Reading a nanobody interface on D-ribose pyranase

An arginine on a helix of D-ribose pyranase lies at the centre of this site, touched by all three binding loops (CDRs) of the starting nanobody. The structures and binding effects described here all come from computation, and none is measured.

Target sequence: MKKRGILNAQLSAYIAALGHMDTFMIGDAGMPIPEGVPVVDLALCGGVPTFIQTMDAVLEEAEVEFYTLAEEIHEKNPRLLAYIQEKLPGIGHEFIPHTELKRMSANVRFAIRTGEFTPYPNIILRAGVAFPA

Starting nanobody: QVQLVESGGGSVQPGESLRLSCQASGRSVSNIYAAWYRQAPGKQRELVARITTDDKPHYGDSAWGRFTISRDNTRNTVYLQMTSLNVEDTAVYYCNGVYDSDDDPDIVKSYWGRGTQVTVSS

Both chains are numbered sequentially, with no antibody numbering scheme. The arginine is target R103, and it shares a helical stretch with E100, K102, M104, A106 and N107. Neighbouring strands carry F66 and E94, and a loop carries P32 to P34. Every mutation is made in the nanobody. Each mutant is built from and compared with the incumbent, the best design so far.

1. Is V108→L tolerated without predicted loss of affinity? Result: No, predicted affinity falls sharply. In CDR3, V108 packs against target P34, K102 and R103, whereas the leucine mutant has no reliable docked position. Leucine is also hydrophobic, but it is longer and branches farther from the backbone, so the space may be too snug for it.

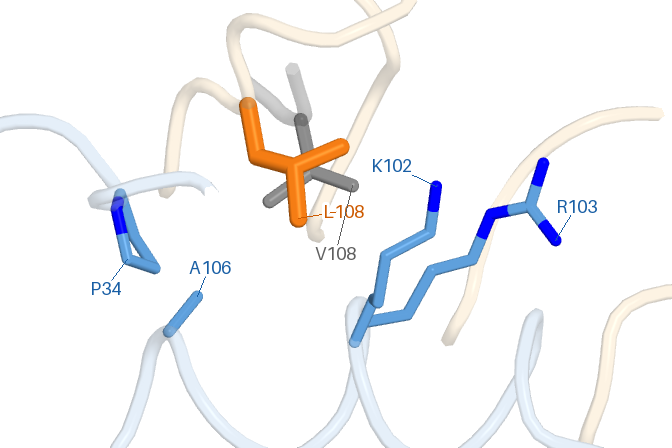
V108→L, with the old side chain in gray, the new one in orange and target P34, K102, R103 and A106 in blue. These views use one predicted model apiece and draw its polar contacts as dashes; only those that persist from model to model count as bonds in the text.

2. Evaluate N96→A with S110→D: is the predicted binder better, worse or equivalent? Result: Much worse. In CDR3, N96 hydrogen-bonds to target N107, while S110 only grazes A106 and N107. Alanine cannot make that bond, and aspartate adds a charge beside it. The mutant's placement is uncertain, and the pairing leaves open which mutation is responsible.

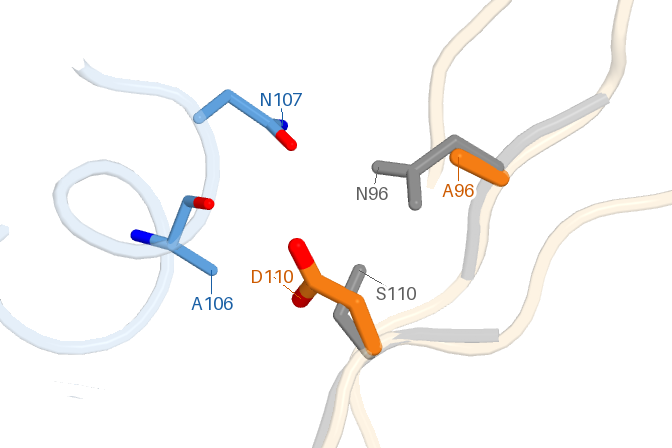
N96→A and S110→D, overlaid on the earlier design's pose, near target A106 and N107.

3. State whether Y33→W with N96→H is favourable or unfavourable for predicted binding. Result: Strongly unfavourable. Y33 in CDR1 lies against target R103 and M104, and N96 bonds to N107. Both replacements are bulkier and could crowd the helix, but no trustworthy complex emerges to show whether either does.

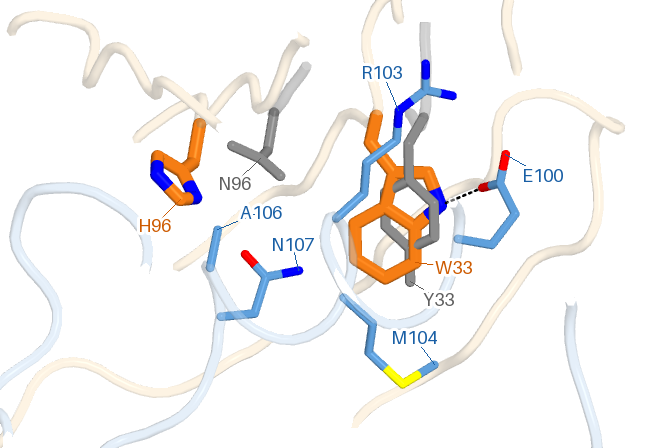
Y33→W and N96→H beside target E100, R103, M104, A106 and N107.

4. Compare the mutant carrying T52→K and D106→Q with the incumbent: which is predicted to bind more tightly? Result: The incumbent, by far. T52 in CDR2 rests on target E100, and D106 in CDR3 rests on target P32. Lysine might seem a natural partner for the glutamate, yet the mutant cannot be docked with confidence. Its length, or the loss of the aspartate's charge near target K102, could be the cause.

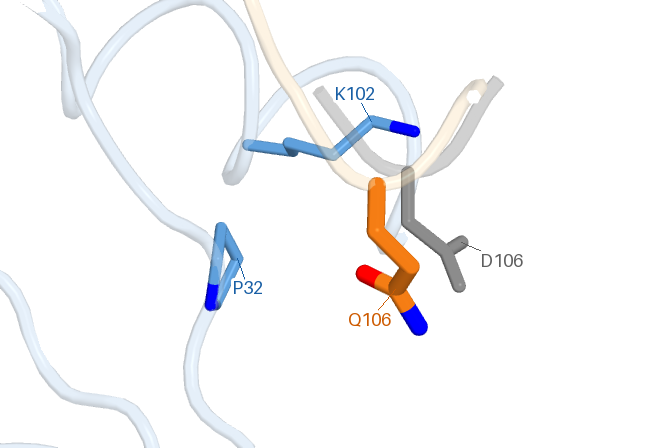
D106→Q beside target P32 and K102.

5. Is V98→S tolerated without predicted loss of affinity? Result: No, predicted affinity is lost. V98 in CDR3 packs against target R103 and A106, and with serine the binding arrangement is in doubt. The alanine and the arginine's carbon chain offer a nonpolar surface, which a small polar residue probably covers less well.

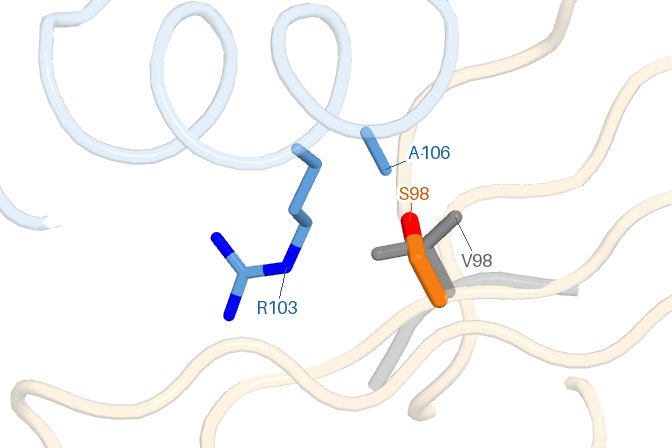
V98→S beside target R103 and A106.

6. Evaluate S110→D alone: is the predicted binder better, worse or equivalent? Result: Much worse. The serine only brushes target A106 and N107, yet aspartate leaves the nanobody without a dependable pose. A charged group may be costly to shield from water at this edge. Since this mutation is damaging by itself, mutant 2 gives no separate verdict on N96→A.

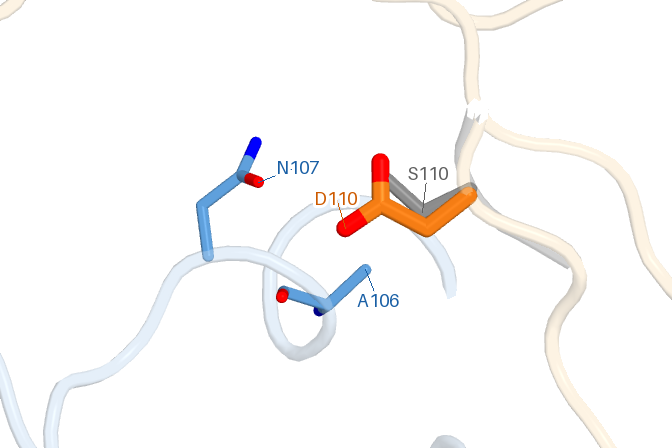
S110→D, overlaid on the earlier design's pose, near target A106 and N107.

7. State whether H58→G with S110→P is favourable or unfavourable for predicted binding. Result: Strongly unfavourable. H58 in CDR2 lightly touches target F66, E94 and R126, and S110 makes similarly light contact with the helix. The mutant finds no convincing placement. Glycine loosens a backbone and proline constrains it, so either could disturb the nanobody's shape.

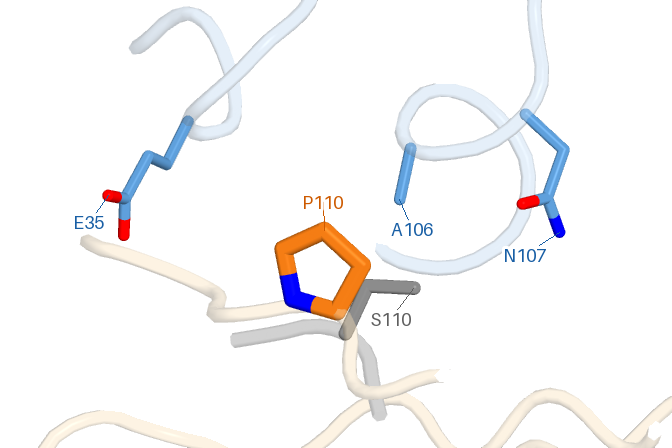
S110→P near target E35, A106 and N107.

8. Compare the mutant carrying P105→Y and V108→I with the incumbent: which is predicted to bind more tightly? Result: The incumbent, by a wide margin. The backbone of P105 hydrogen-bonds to target K102, and V108 fits among P34, K102 and R103. No reliable contacts can be assigned to the mutant. Removing proline may relax CDR3, while isoleucine, like leucine earlier, may be too large, but the effects are not separated.

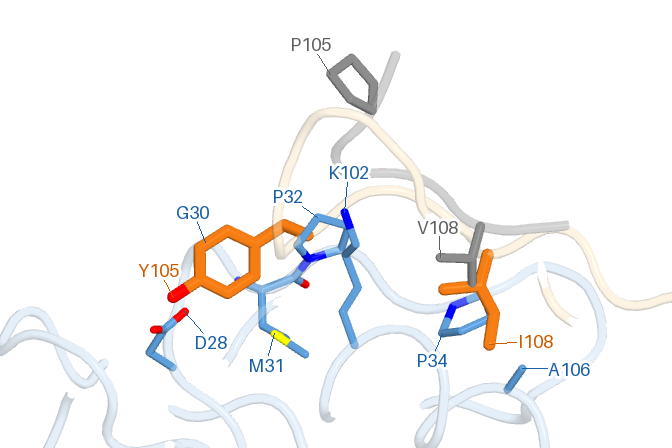
P105→Y and V108→I, overlaid on the earlier design's pose, with target residues including P32, P34, K102 and A106.

9. Is I32→M tolerated without predicted loss of affinity? Result: Yes, and predicted affinity even improves. Neither side chain at this CDR1 position keeps a steady contact with the target, so contacts do not explain the gain. An indirect effect on the loop that presents nanobody Y33 is possible. This mutant becomes the incumbent.

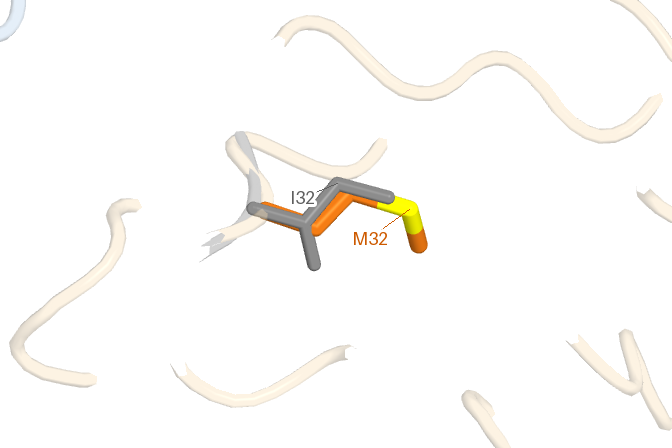
I32→M, with no target residue close enough to be drawn.

10. Evaluate T52→I: is the predicted binder better, worse or equivalent? Result: Much worse. Threonine packs against target E100, while the isoleucine mutant has no well-defined position on the target. Isoleucine keeps the branch next to the backbone but loses the hydroxyl and adds bulk, a shape that may fit poorly here.

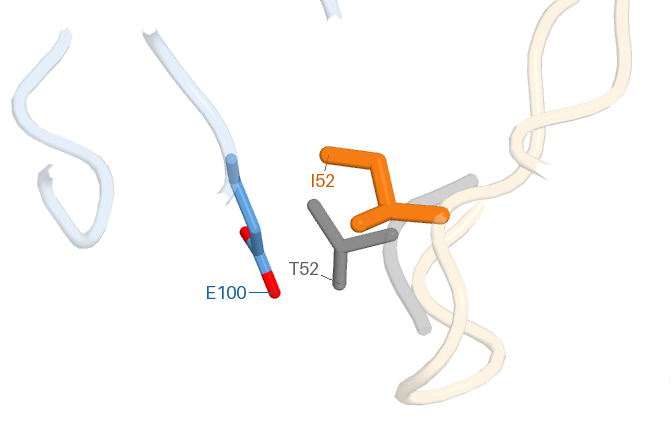
T52→I beside target E100.

11. State whether S30→R with D54→T is favourable or unfavourable for predicted binding. Result: Favourable. D54 in CDR2 puts a negative charge close to target E100, whereas the neutral threonine just skims it. Position 30 in CDR1 makes no lasting target contact as either serine or arginine. Relief of charge repulsion is a plausible explanation, although neither mutation is tested alone. Both join M32 in the new incumbent.

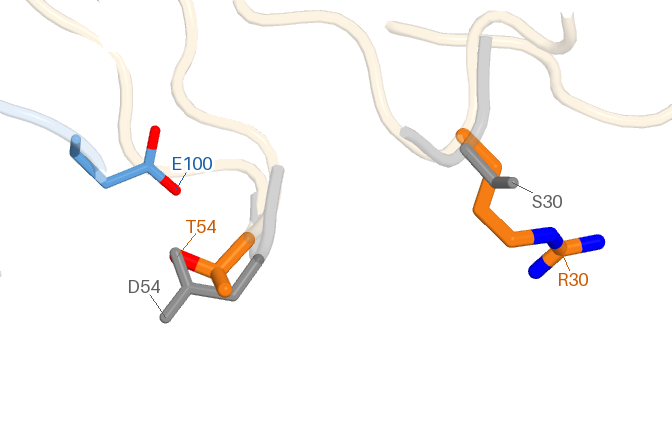
S30→R and D54→T, shown with target E100.

12. Compare the mutant carrying T52→S and H58→G with the incumbent: which is predicted to bind more tightly? Result: The incumbent, by far. T52 packs against target E100, and H58 now sits against target F66. Serine removes a methyl group and glycine removes the entire side chain, so lost packing could be at work in either place. The mutant's pose is too uncertain to tell.

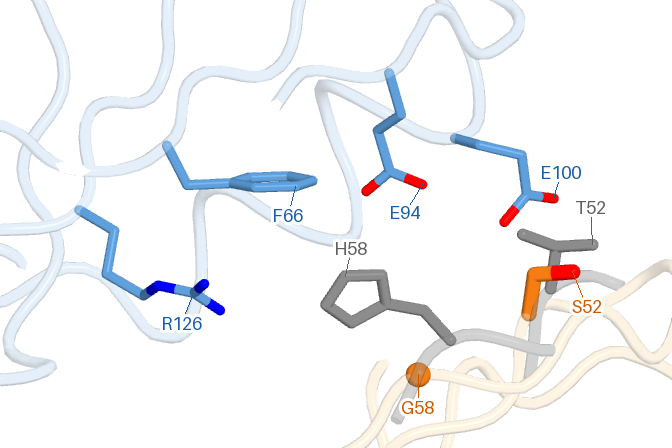
T52→S and H58→G with target F66, E94, E100 and R126.

13. Is T52→H tolerated without predicted loss of affinity? Result: No, predicted affinity drops steeply. Threonine's packing on target E100 gives way to glancing contact with I96 and E100. Nanobody T53 also loses its backbone hydrogen bond to E100, K56 loses its bond to the backbone of target F95, and framework E46 leaves target M21. The rigid ring appears to unseat CDR2, with effects reaching into the framework.

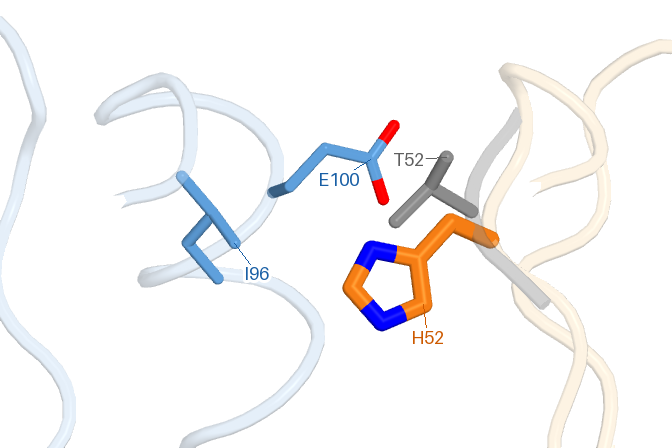
T52→H beside target I96 and E100.

14. Evaluate T53→R: is the predicted binder better, worse or equivalent? Result: Much worse. T53 in CDR2 hydrogen-bonds to target E100 and R103 and packs against both. With arginine, no credible complex is found. It could in principle pair with the glutamate, but it probably overfills the space, and it brings positive charge toward R103.

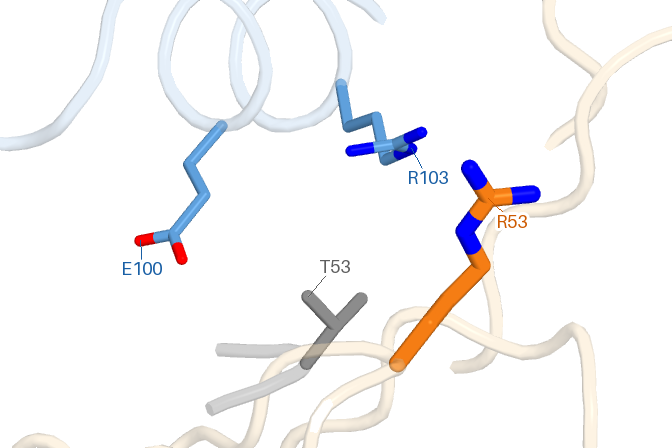
T53→R beside target E100 and R103.

15. State whether V98→Q with D106→Y is favourable or unfavourable for predicted binding. Result: Strongly unfavourable. V98 covers target R103 and A106, and in this incumbent D106 forms a salt bridge with target K102. Glutamine makes the first position polar, as serine did, and tyrosine removes the charge from the second. Either could account for the loss, and the mutant's docking is unresolved.

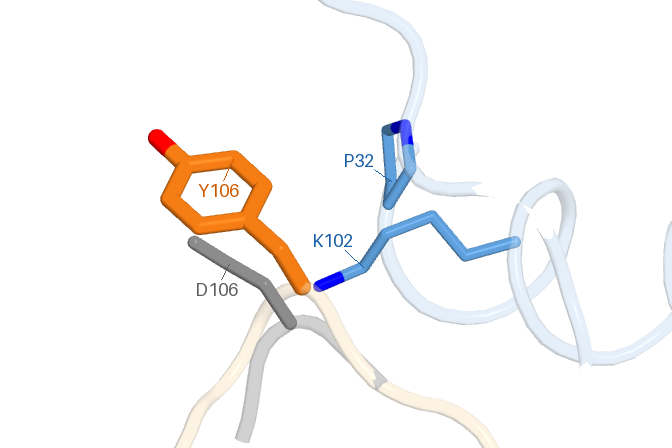
D106→Y beside target P32 and K102.

16. Compare the mutant carrying Y33→W and H58→G with the incumbent: which is predicted to bind more tightly? Result: The incumbent, by a large margin. Tryptophan still packs against target R103 and M104, but glycine gives up the contact with F66. A new salt bridge between nanobody D61 and target R126 does not rescue the design. Every mutant containing H58→G so far fares badly, which casts suspicion on it, though it always has a companion mutation.

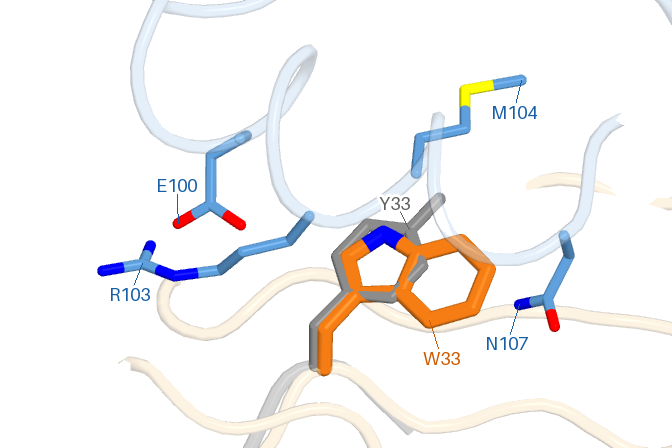
Y33→W beside target E100, R103, M104 and N107.

17. Is N96→R tolerated without predicted loss of affinity? Result: No, the predicted loss is large. The asparagine hydrogen-bonds to target N107, while the arginine mutant cannot be placed reliably. A short, neutral amide probably matches the distance to its partner better than a long, charged chain does.

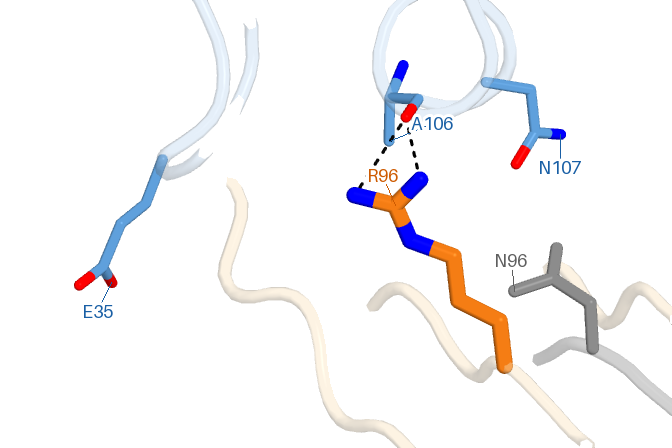
N96→R near target E35, A106 and N107.

18. Evaluate T52→L with I107→Q: is the predicted binder better, worse or equivalent? Result: Better. Leucine keeps the packing on target E100 and extends it to I96. In CDR3, I107 only grazes target P32, whereas glutamine hydrogen-bonds to the backbone of target I33. Leucine branches farther out than isoleucine and is more flexible than histidine's ring allows, which may explain its fit. Either mutation could supply the gain, and both are kept.

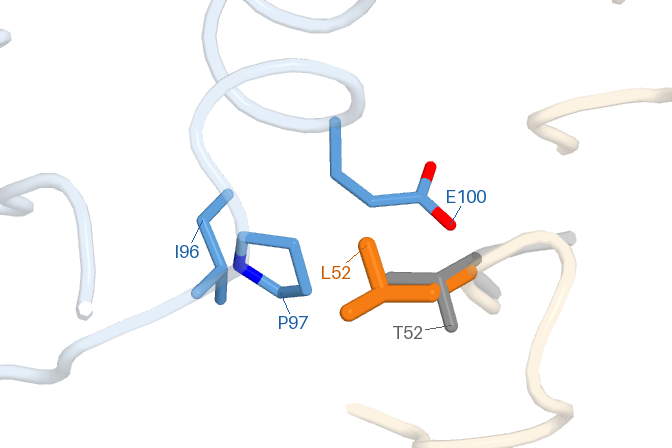
T52→L beside target I96, P97 and E100.

Mutant 18 is the best design overall, carrying S30→R, I32→M, T52→L, D54→T and I107→Q. It is predicted to bind far better than the starting nanobody, and its modelled interface is confident.

Final nanobody: QVQLVESGGGSVQPGESLRLSCQASGRSVRNMYAAWYRQAPGKQRELVARILTTDKPHYGDSAWGRFTISRDNTRNTVYLQMTSLNVEDTAVYYCNGVYDSDDDPDQVKSYWGRGTQVTVSS

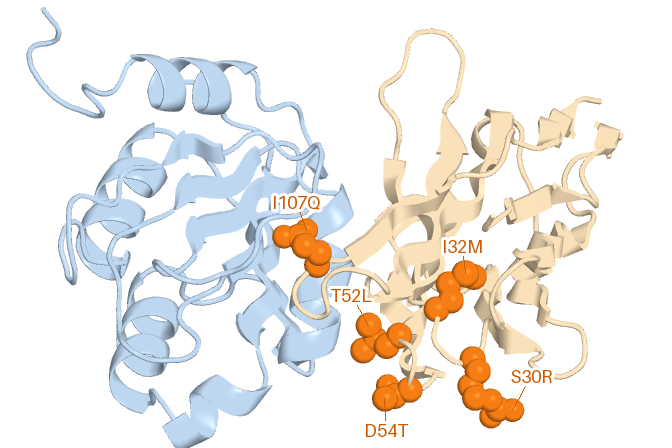
The final complex, with the target in pale blue, the nanobody in pale orange and side chains that differ from the start as orange spheres.

The predictions favour a binder that fits closely around target R103. The nanobody supplies an aromatic ring at Y33, compact hydrophobic side chains at V98 and V108, a small hydroxyl-bearing residue at T53 that also bonds to target E100, and a salt bridge from D100. Farther along the helix, target N107 takes hydrogen bonds from neutral polar groups on nanobody Y37 and N96.

Along the target's strands, the favoured design pairs R50 with E94, rests H58 on F66 and bonds K56 to the backbone of F95. Near target E100, it has leucine at position 52 and a neutral residue at 54, while Q107 reaches the backbone of target I33. These last three choices each arrive in a double mutant, so their individual value is uncertain. M32 helps without steady contact.

The single mutations argue against leucine at nanobody position 108, serine at 98, aspartate at 110, arginine at 53 or 96, and isoleucine or histidine at 52. Glycine at 58 is also suspect. Across this site, the predictions favour keeping the close fit at the helix, avoiding like charge beside E100 and adding contacts at the margins.